Mutating an antibody Fv against the UvrC GIY-YIG domain

The target was the GIY-YIG domain of UvrABC system protein C from Haloquadratum walsbyi: AEPGVYQFLEDNTVRYVGKALELRDRVRSYADPRSERIRQMVARADDIDIALTETETQALLLEANLIKRHQPRYNV

The starting Fv, numbered sequentially along each chain, was: VH: QVQLVQSGAEVKKPGASVKVSCKAFGYTFTDHGIHWVRQAPGQGLEWVGWIGASGRTTRYAQKFQGRVTMTRDTSISTAYMELSRLRSDDTAVYYCARRSAKDDNSGLAYWGQGTMVTVSS VL: DIQMTQSPSSVSASVGDRVTIACQASQSISSYLNWYQQRPGKAPQLLIYKASTLQSGVPSRFSGSGSGTDFTLTINSLQPEDFATYYCQQDDSLLWTFGGGTKLEIK

Backbone model:
């Protein structure tokens, strides 16, 4: 298991934050995006940052803090 | 203080290519991408494209696809725009520009002085 | 591509007047709309980003409003240095587009 968070970046600006228990699988899944909004986000991004955590609970808290801090365009 | 300094004016014949440079000062060049915007004499602003901070990603306006190439050289903090198969209606001032550094500000806050490219036979 | 339509294409006004410039997008761009001022012979300058937020150093007589497809730039109490051309520009799309411009002239 690889719990953690990922951030899609456009020009070093955080555009989307997500978390996963299996980070590699989750990031790979964006090759086939499920919605037009996510497709646009993925097409827009030019980098991705990953931060591993020790537990899923830590990943959840980190995700929440990053969304609050950055107010990313594509997060709800 | 952020500054973008462009190469000098160019006079070209139809069918030629032009490569305009944009040297960046006052910030970490690899932290920001560069946009290119042109303006034909007496006309409005027209977005040409963008090269991302990493240098791996470009986006070009549809009308320039296949004729424009944007590159960057991080060793000298310089971005380039090359436009090929020039026509007379490519005569314009070409600007490089950089967005603001603030989180939600995507506006182009920093502009070069412009480079006049004249295409005439 | 998202088309940006500005109106009017030109306007004549006097110092002290209130001027309103409109910008319409061909589809919703949420609030991802920027305004620029360009004085003759100069590069454009950013005035407003994200529809309504003033760029640092821009006088408070400038304001922006709107969301979706309809946007407005307002200049209250026009000053001599405000005679310029104004452009809207959307950054919602991967491919950016500018409006055609509105030239503000002294009456």
């Amino acid at each position: 298991a690889e719990p953690g968070v990922y951030q899609f970046l456009e020009d070093n600006t955080v555009r989307y934050v997500g978390k996963a228990l299996e980070l590699r699988d989750r990031v790979r899944s964006y090759a086939d995006p499920r919605s037009e909004r996510i497709r646009q986000m993925v097409a827009r991004a030019d980098d991705i940052d990953i931060a591993l955590t020790e537990t899923e609970t830590q990943a959840l808290l980190l995700e929440a803090n990053l969304i609050k801090r950055h107010q990313p365009r594509y997060n709800v | 203080q952020v500054q973008l300094v462009q190469s000098g004016a160019e006079v070209k014949k139809p069918g030629a290519s032009v490569k305009v440079s944009c040297k960046a000062f006052g910030y970490t060049f690899t932290d920001h991408g560069i946009h290119w915007v042109r303006q034909a004499p007496g006309q409005g602003l027209e977005w040409v494209g963008w090269i991302g901070a990493s240098g791996r990603t470009t986006r070009y306006a549809q009308k320039f696809q296949g004729r424009v190439t944007m590159t960057r050289d991080t060793s000298i903090s310089t971005a380039y725009m090359e436009l090929s198969r020039l026509r007379s209606d490519d005569t314009a001032v070409y600007y490089c520009a950089r967005r603001s550094a603030k989180d939600d500000n995507s506006g182009l806050a920093y502009w070069g002085q412009g480079t006049m490219v004249t295409v005439s036979s | 591509d998202i088309q940006m339509t500005q109106s009017p294409s030109s306007v004549s006004a006097s110092v002290g007047d209130r001027v309103t410039i409109a910008c319409q997008a061909s589809q919703s761009i949420s609030s991802y709309l920027n305004w620029y001022q360009q004085r003759p012979g100069k590069a454009p300058q950013l005035l407003i980003y994200k529809a309504s937020t003033l760029q640092s150093g821009v006088p408070s007589r400038f304001s922006g409003s709107g969301s979706g497809t309809d946007f407005t730039l307002t200049i209250n109490s026009l000053q001599p240095e405000d005679f310029a051309t104004y452009y809207c520009q959307q950054d919602d799309s991967l491919l950016w587009t500018f409006g055609g411009g509105t030239k503000l002239e002294i009456k």

Nothing was measured experimentally; all structures and binding effects were computed predictions.

The first variant changed heavy-chain R to W at position 56, and computed binding stayed about level. The arginine's salt bridge to target D47 disappeared and the tryptophan found no lasting partner, though new heavy-chain contacts with target D11, N12 and T13 may have compensated.

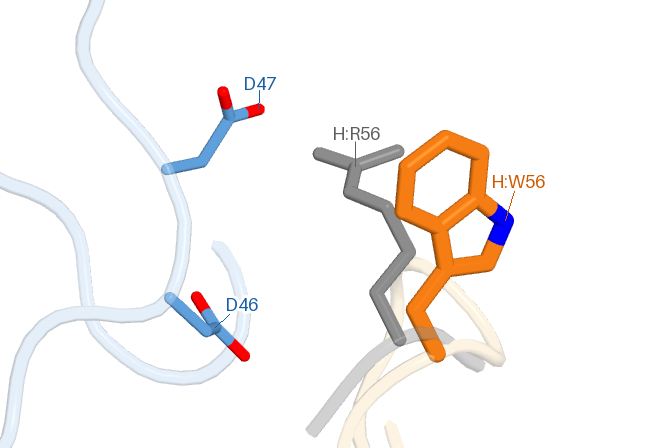
Heavy-chain R to W at position 56 near target D46 and D47, with the old side chain gray, the new orange and target residues blue. Throughout, dashed lines are the polar contacts of just the one model drawn; a bond that most other predictions lack is treated as absent in the text.

Heavy-chain T to H at position 57 and R to H at 99, with light-chain S to D at 93, also left predicted binding much the same. H57 still rested against target D46, H99 traded a like-charge approach to target R15 for a hydrogen bond to D11, and D93 bonded to target Q40 and R44. Heavy-chain R59, however, lost its bond to the target R44 backbone.

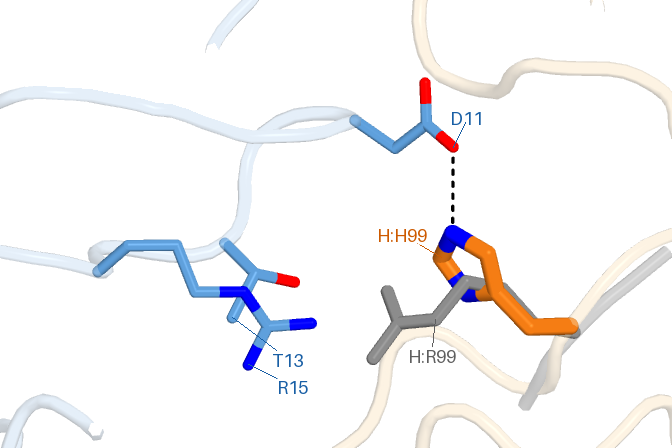
Heavy-chain R to H at position 99, with target D11, T13 and R15.

With heavy-chain A to G at position 101 and S to R at 106, plus light-chain D to S at 91, computed binding went down. The complex could not be placed reliably. Of the replaced residues, only D91 had steadily engaged the target, so its salt bridge to R73 was the likeliest loss.

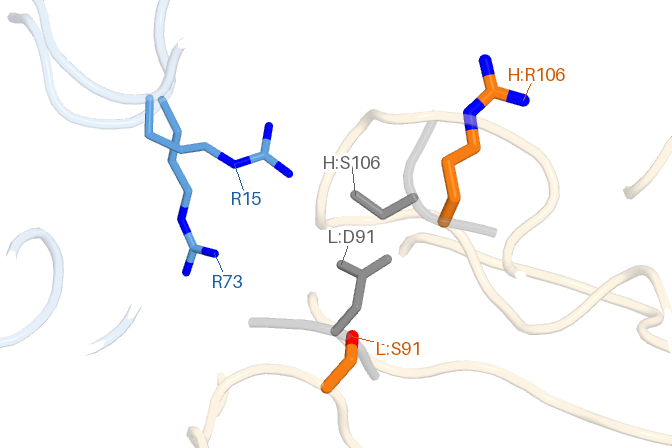
Light-chain D to S at position 91 and heavy-chain S to R at 106, with target R15 and R73.

Light-chain S to N at position 31, D to A at 91 and D to Y at 92 gave a poorer predicted binder, again without a dependable pose. The shared loss of D91 suggested that the starting arrangement needed this acid, though neither variant isolated it.

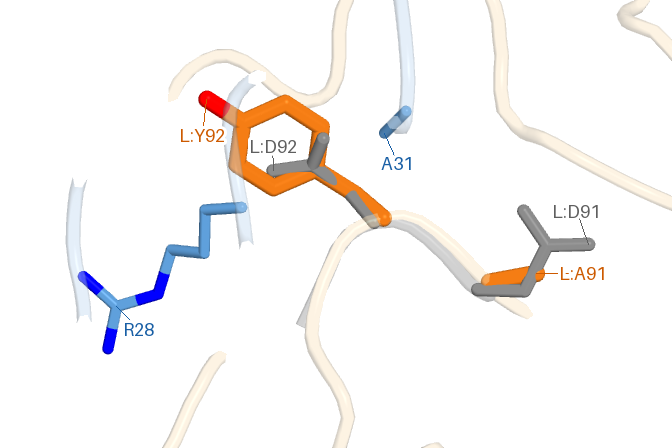
Light-chain D to Y at position 92 and D to A at 91 near target R28 and A31, with the old binder superposed on the new pose.

Heavy-chain S to G at position 106 made little difference to computed binding. Neither residue held the target. Heavy-chain K102 gained contact with target N12, perhaps offset by heavy-chain R99 approaching the like charge of target R73.

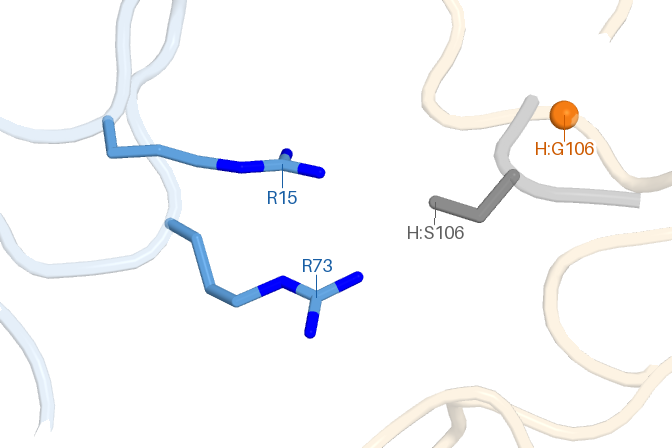
Heavy-chain S to G at position 106, with target R15 and R73.

Heavy-chain D to S at position 103, with light-chain T to N at 53 and S to Q at 93, gave a far better predicted binder, which became the working design. Where D103 had only grazed target T13, S103 made a backbone hydrogen bond with R15. Q93 settled against target Q40, while N53 made no lasting contact. Heavy-chain W50 gained a bond to target D11, and heavy-chain R59 lost its salt bridge to E10. No single mutation could be credited.

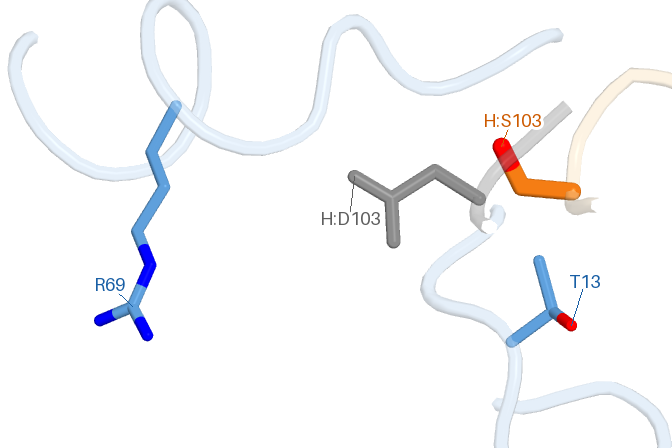
Heavy-chain D to S at position 103, with target T13 and R69.

With heavy-chain D to N at position 31 and G to K at 33, plus light-chain Y to T at 32, computed binding went up, and all three were kept. K33 retained the backbone bond to target D11, added a salt bridge to it and lay against D46, plausibly suiting this acidic patch. N31 bonded to target N12, while T32 gave up the tyrosine's contact with R73. The pose shifted, bringing heavy-chain S54 to target D47 and heavy-chain R56 to D49.

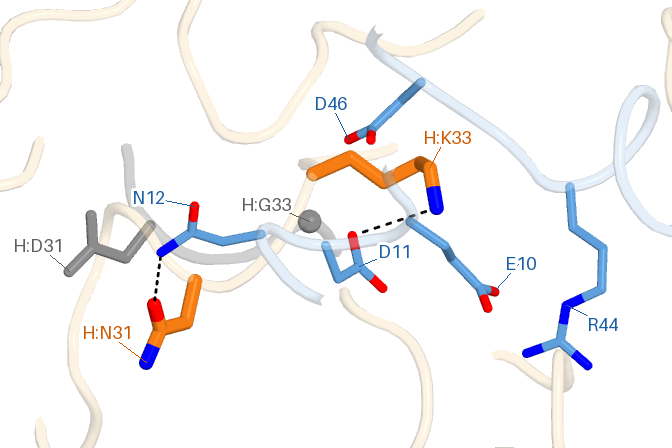
Heavy-chain G to K at position 33 and D to N at 31, with target E10, D11, N12, R44 and D46.

Light-chain D to G at position 91 produced a slightly better predicted binder and the new working design. The aspartate had by now lost its hold on the target, which probably made it dispensable. Glycine made no contact either, leaving the small gain unexplained.

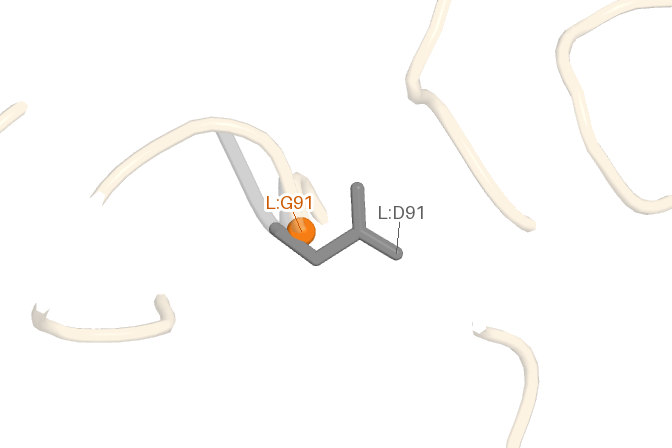
Light-chain D to G at position 91, with no target residue close enough to draw.

Heavy-chain H to R at position 32, with light-chain Q to S at 93 and L to R at 94, lowered computed binding. R32 met target D11, S93 remained peripheral, and R94 still lay against target A43, a small nonpolar residue probably better matched by leucine. Heavy-chain R99 also lost its salt bridge to target E10.

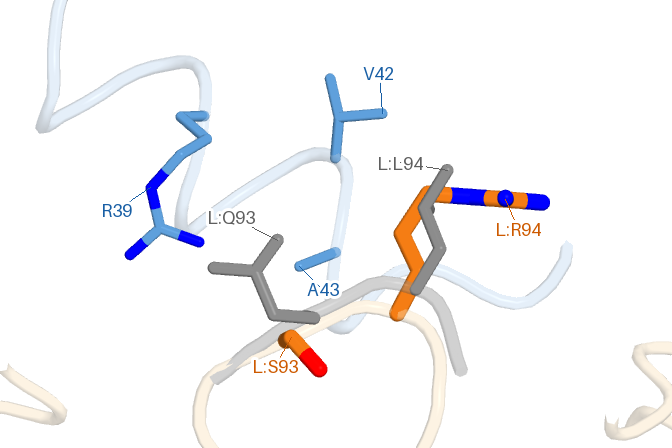
Light-chain L to R at position 94 and Q to S at 93, with target R39, V42 and A43.

Heavy-chain K to G at position 33, S to A at 54 and R to S at 56 made a far poorer predicted binder with no trustworthy pose. Together they removed the side chains bonding to target D11, D47 and D49, presumably releasing the acidic patch.

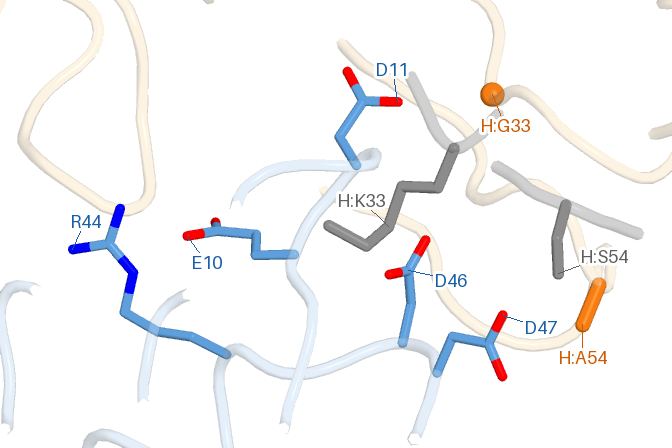
Heavy-chain K to G at position 33 and S to A at 54, with target E10, D11, R44, D46 and D47.

Heavy-chain S to I at position 103 left computed binding essentially unchanged and was not kept. Isoleucine exchanged hydrogen bonds with target R15 and R73 for packing against them, and heavy-chain D104 gained a salt bridge to R73, apparently an even trade.

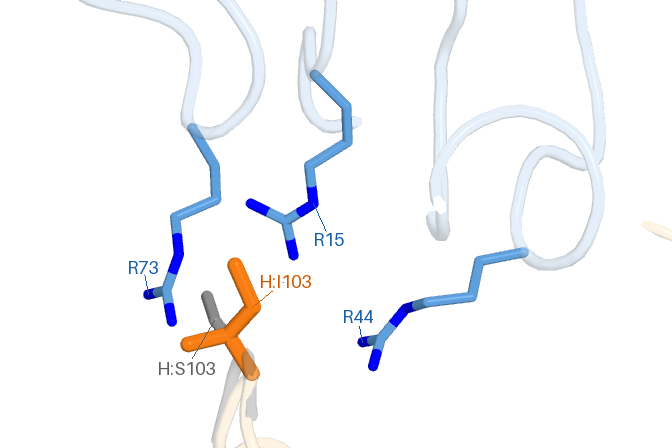
Heavy-chain S to I at position 103, with target R15, R44 and R73.

With heavy-chain N to D at position 31 and K to G at 33, plus light-chain Q to S at 93, computed binding fell sharply. The pose became uncertain. Losing the lysine's salt bridge to target D11 was a likely cause, although N31 had also bonded to target N12.

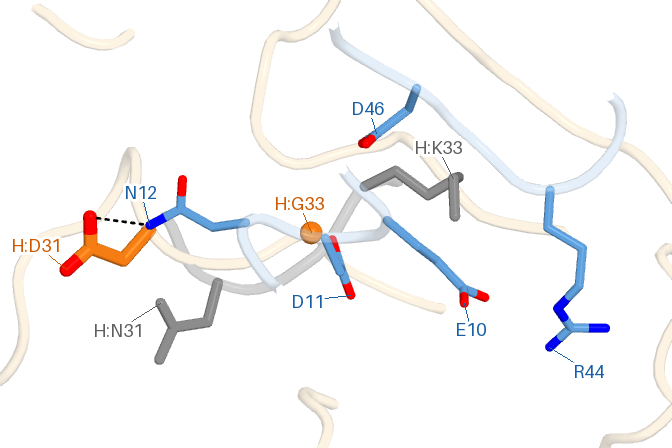
Heavy-chain K to G at position 33 and N to D at 31, with target E10, D11, N12, R44 and D46.

On its own, heavy-chain N to D at position 31 left predicted binding about the same, and asparagine stayed. Either residue hydrogen-bonded to target N12, which pointed further toward the missing lysine in the preceding variant.

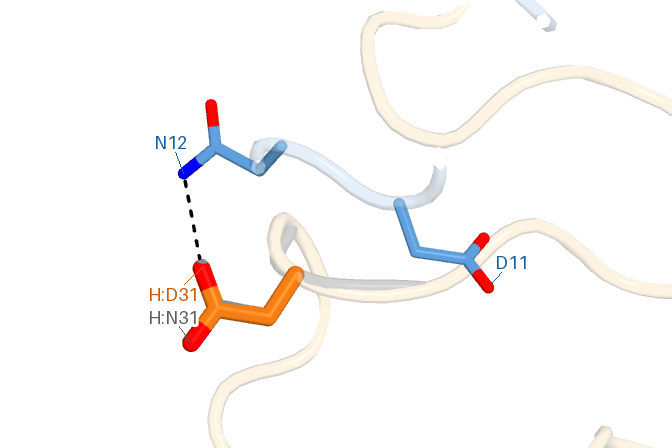
Heavy-chain N to D at position 31, with target D11 and N12.

Heavy-chain N to H at position 31 and H to E at 32, with light-chain Q to Y at 93, yielded a far poorer predicted binder. H31 touched target N12 without the hydrogen bond, and E32 put a negative charge beside target D11. These costs seemingly outweighed new contacts, including Y93 against target R39.

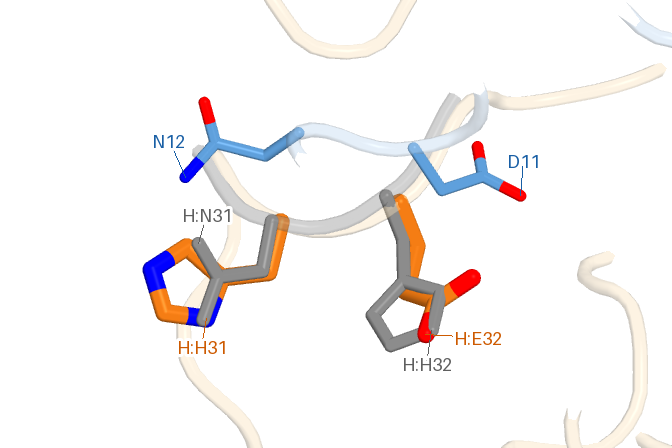
Heavy-chain N to H at position 31 and H to E at 32, with target D11 and N12.

Combining heavy-chain N to D at position 31 and S to I at 103 with light-chain L to R at 94 sent computed binding far down. D31 still bonded to target N12, but I103 only brushed R15, and R94 scarcely reached A43. Both heavy-chain mutations had been tolerated alone, implicating the arginine or the combination.

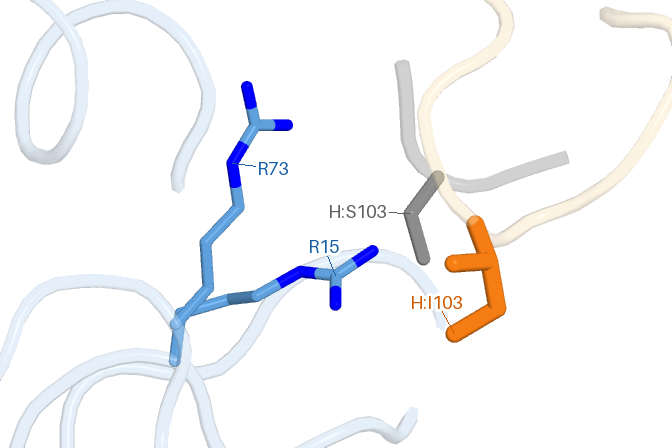
Heavy-chain S to I at position 103, with target R15 and R73.

Heavy-chain W to R at position 50, R to Y at 99 and D to W at 104 gave a much poorer predicted binder that could not be positioned with confidence. W50 had rested against target D46, and R99 had bridged to E10 and D11, so their loss probably mattered more than that of the peripheral D104.

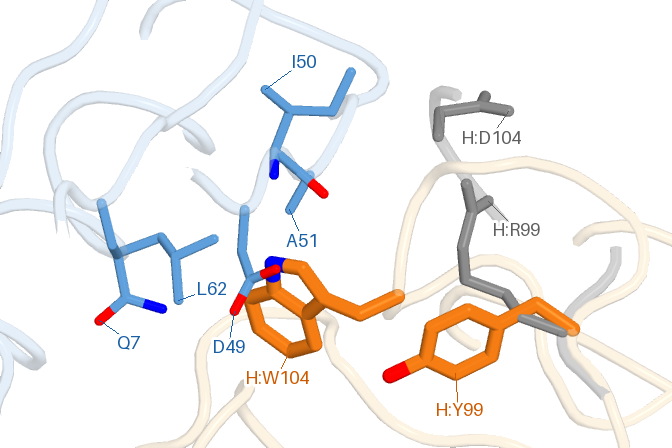
Heavy-chain D to W at position 104 and R to Y at 99 near target Q7, D49, I50, A51 and L62, with the old binder superposed on the new pose.

After heavy-chain T to H at position 30, K to Y at 33 and T to N at 57, computed binding dropped steeply, and no reliable pose emerged. T30 had been marginal, but T57 had bonded to the target D46 backbone, and tyrosine could not supply the lysine's charge opposite target D11.

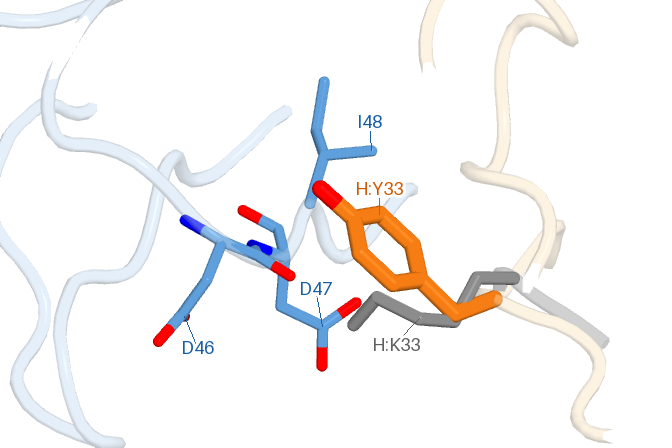
Heavy-chain K to Y at position 33 near target D46, D47 and I48, with the old binder superposed on the new pose.

Heavy-chain K to G at position 33, with light-chain G to Y at 91 and D to Y at 92, made a far poorer predicted binder of uncertain placement. Tyrosine added bulk at 91, while the other mutations removed the salt bridges from K33 to target D11 and from D92 to target R39, plausibly loosening both chains.

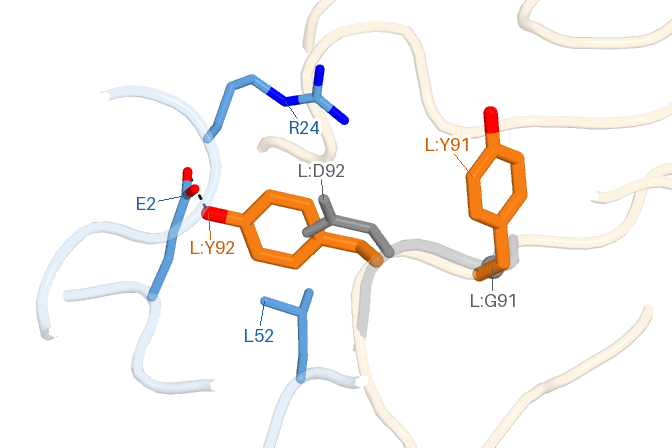
Light-chain D to Y at position 92 and G to Y at 91 near target E2, R24 and L52, with the old binder superposed on the new pose.

With light-chain Q to M at position 93, computed binding went down. Both residues only skimmed target R39 and A43. Heavy-chain S103 lost its bond to target R15, but that loss had been tolerated before, so the contacts did not explain the drop.

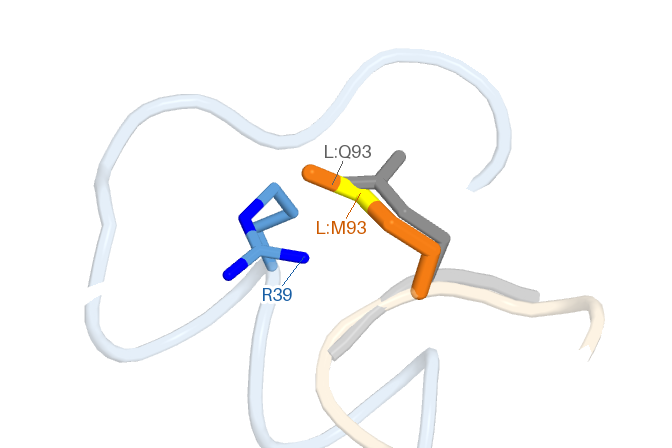
Light-chain Q to M at position 93, with target R39.

The best design carried heavy-chain N31, K33 and S103 and light-chain T32, N53, G91 and Q93. It had a confidently modelled interface and was a far better predicted binder than the start: VH: QVQLVQSGAEVKKPGASVKVSCKAFGYTFTNHKIHWVRQAPGQGLEWVGWIGASGRTTRYAQKFQGRVTMTRDTSISTAYMELSRLRSDDTAVYYCARRSAKSDNSGLAYWGQGTMVTVSS VL: DIQMTQSPSSVSASVGDRVTIACQASQSISSTLNWYQQRPGKAPQLLIYKASNLQSGVPSRFSGSGSGTDFTLTINSLQPEDFATYYCQQGDQLLWTFGGGTKLEIK

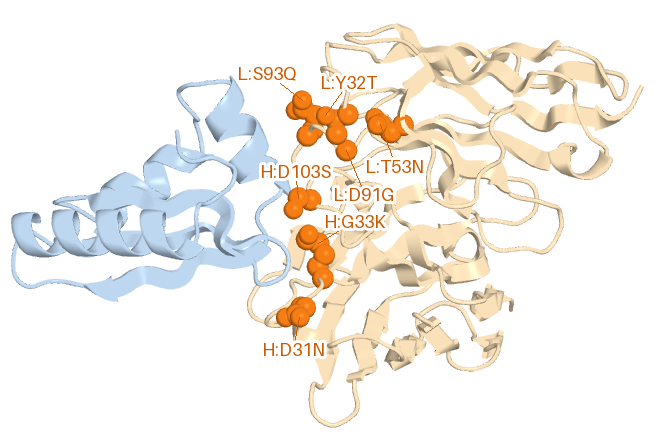
The final complex, with the target pale blue, the binder pale orange and side chains differing from the start as orange spheres.

Overall, the predictions favored positive side chains facing the target's acidic patch: heavy-chain K33 at D11, R99 at E10 and D11, and R56 at D47 and D49. Every variant that removed K33 fared far worse, though always with other mutations, while R56 was replaceable in the starting pose. Around these sat the aromatic heavy-chain W50 against target D46, small hydrogen-bonding residues at heavy-chain 54 and 57, and asparagine or aspartate at heavy-chain 31 for target N12. Heavy-chain 103 accepted serine or isoleucine beside the target's arginines.

On the light chain, the predictions favored an acid at 92 for target R39, leucine at 94 for A43, glutamine over methionine at 93 and, slightly, glycine at 91 once the pose had shifted. They argued against combinations that stripped the salt bridges, put an acid at heavy-chain 32 beside target D11, or placed arginine at light-chain 94.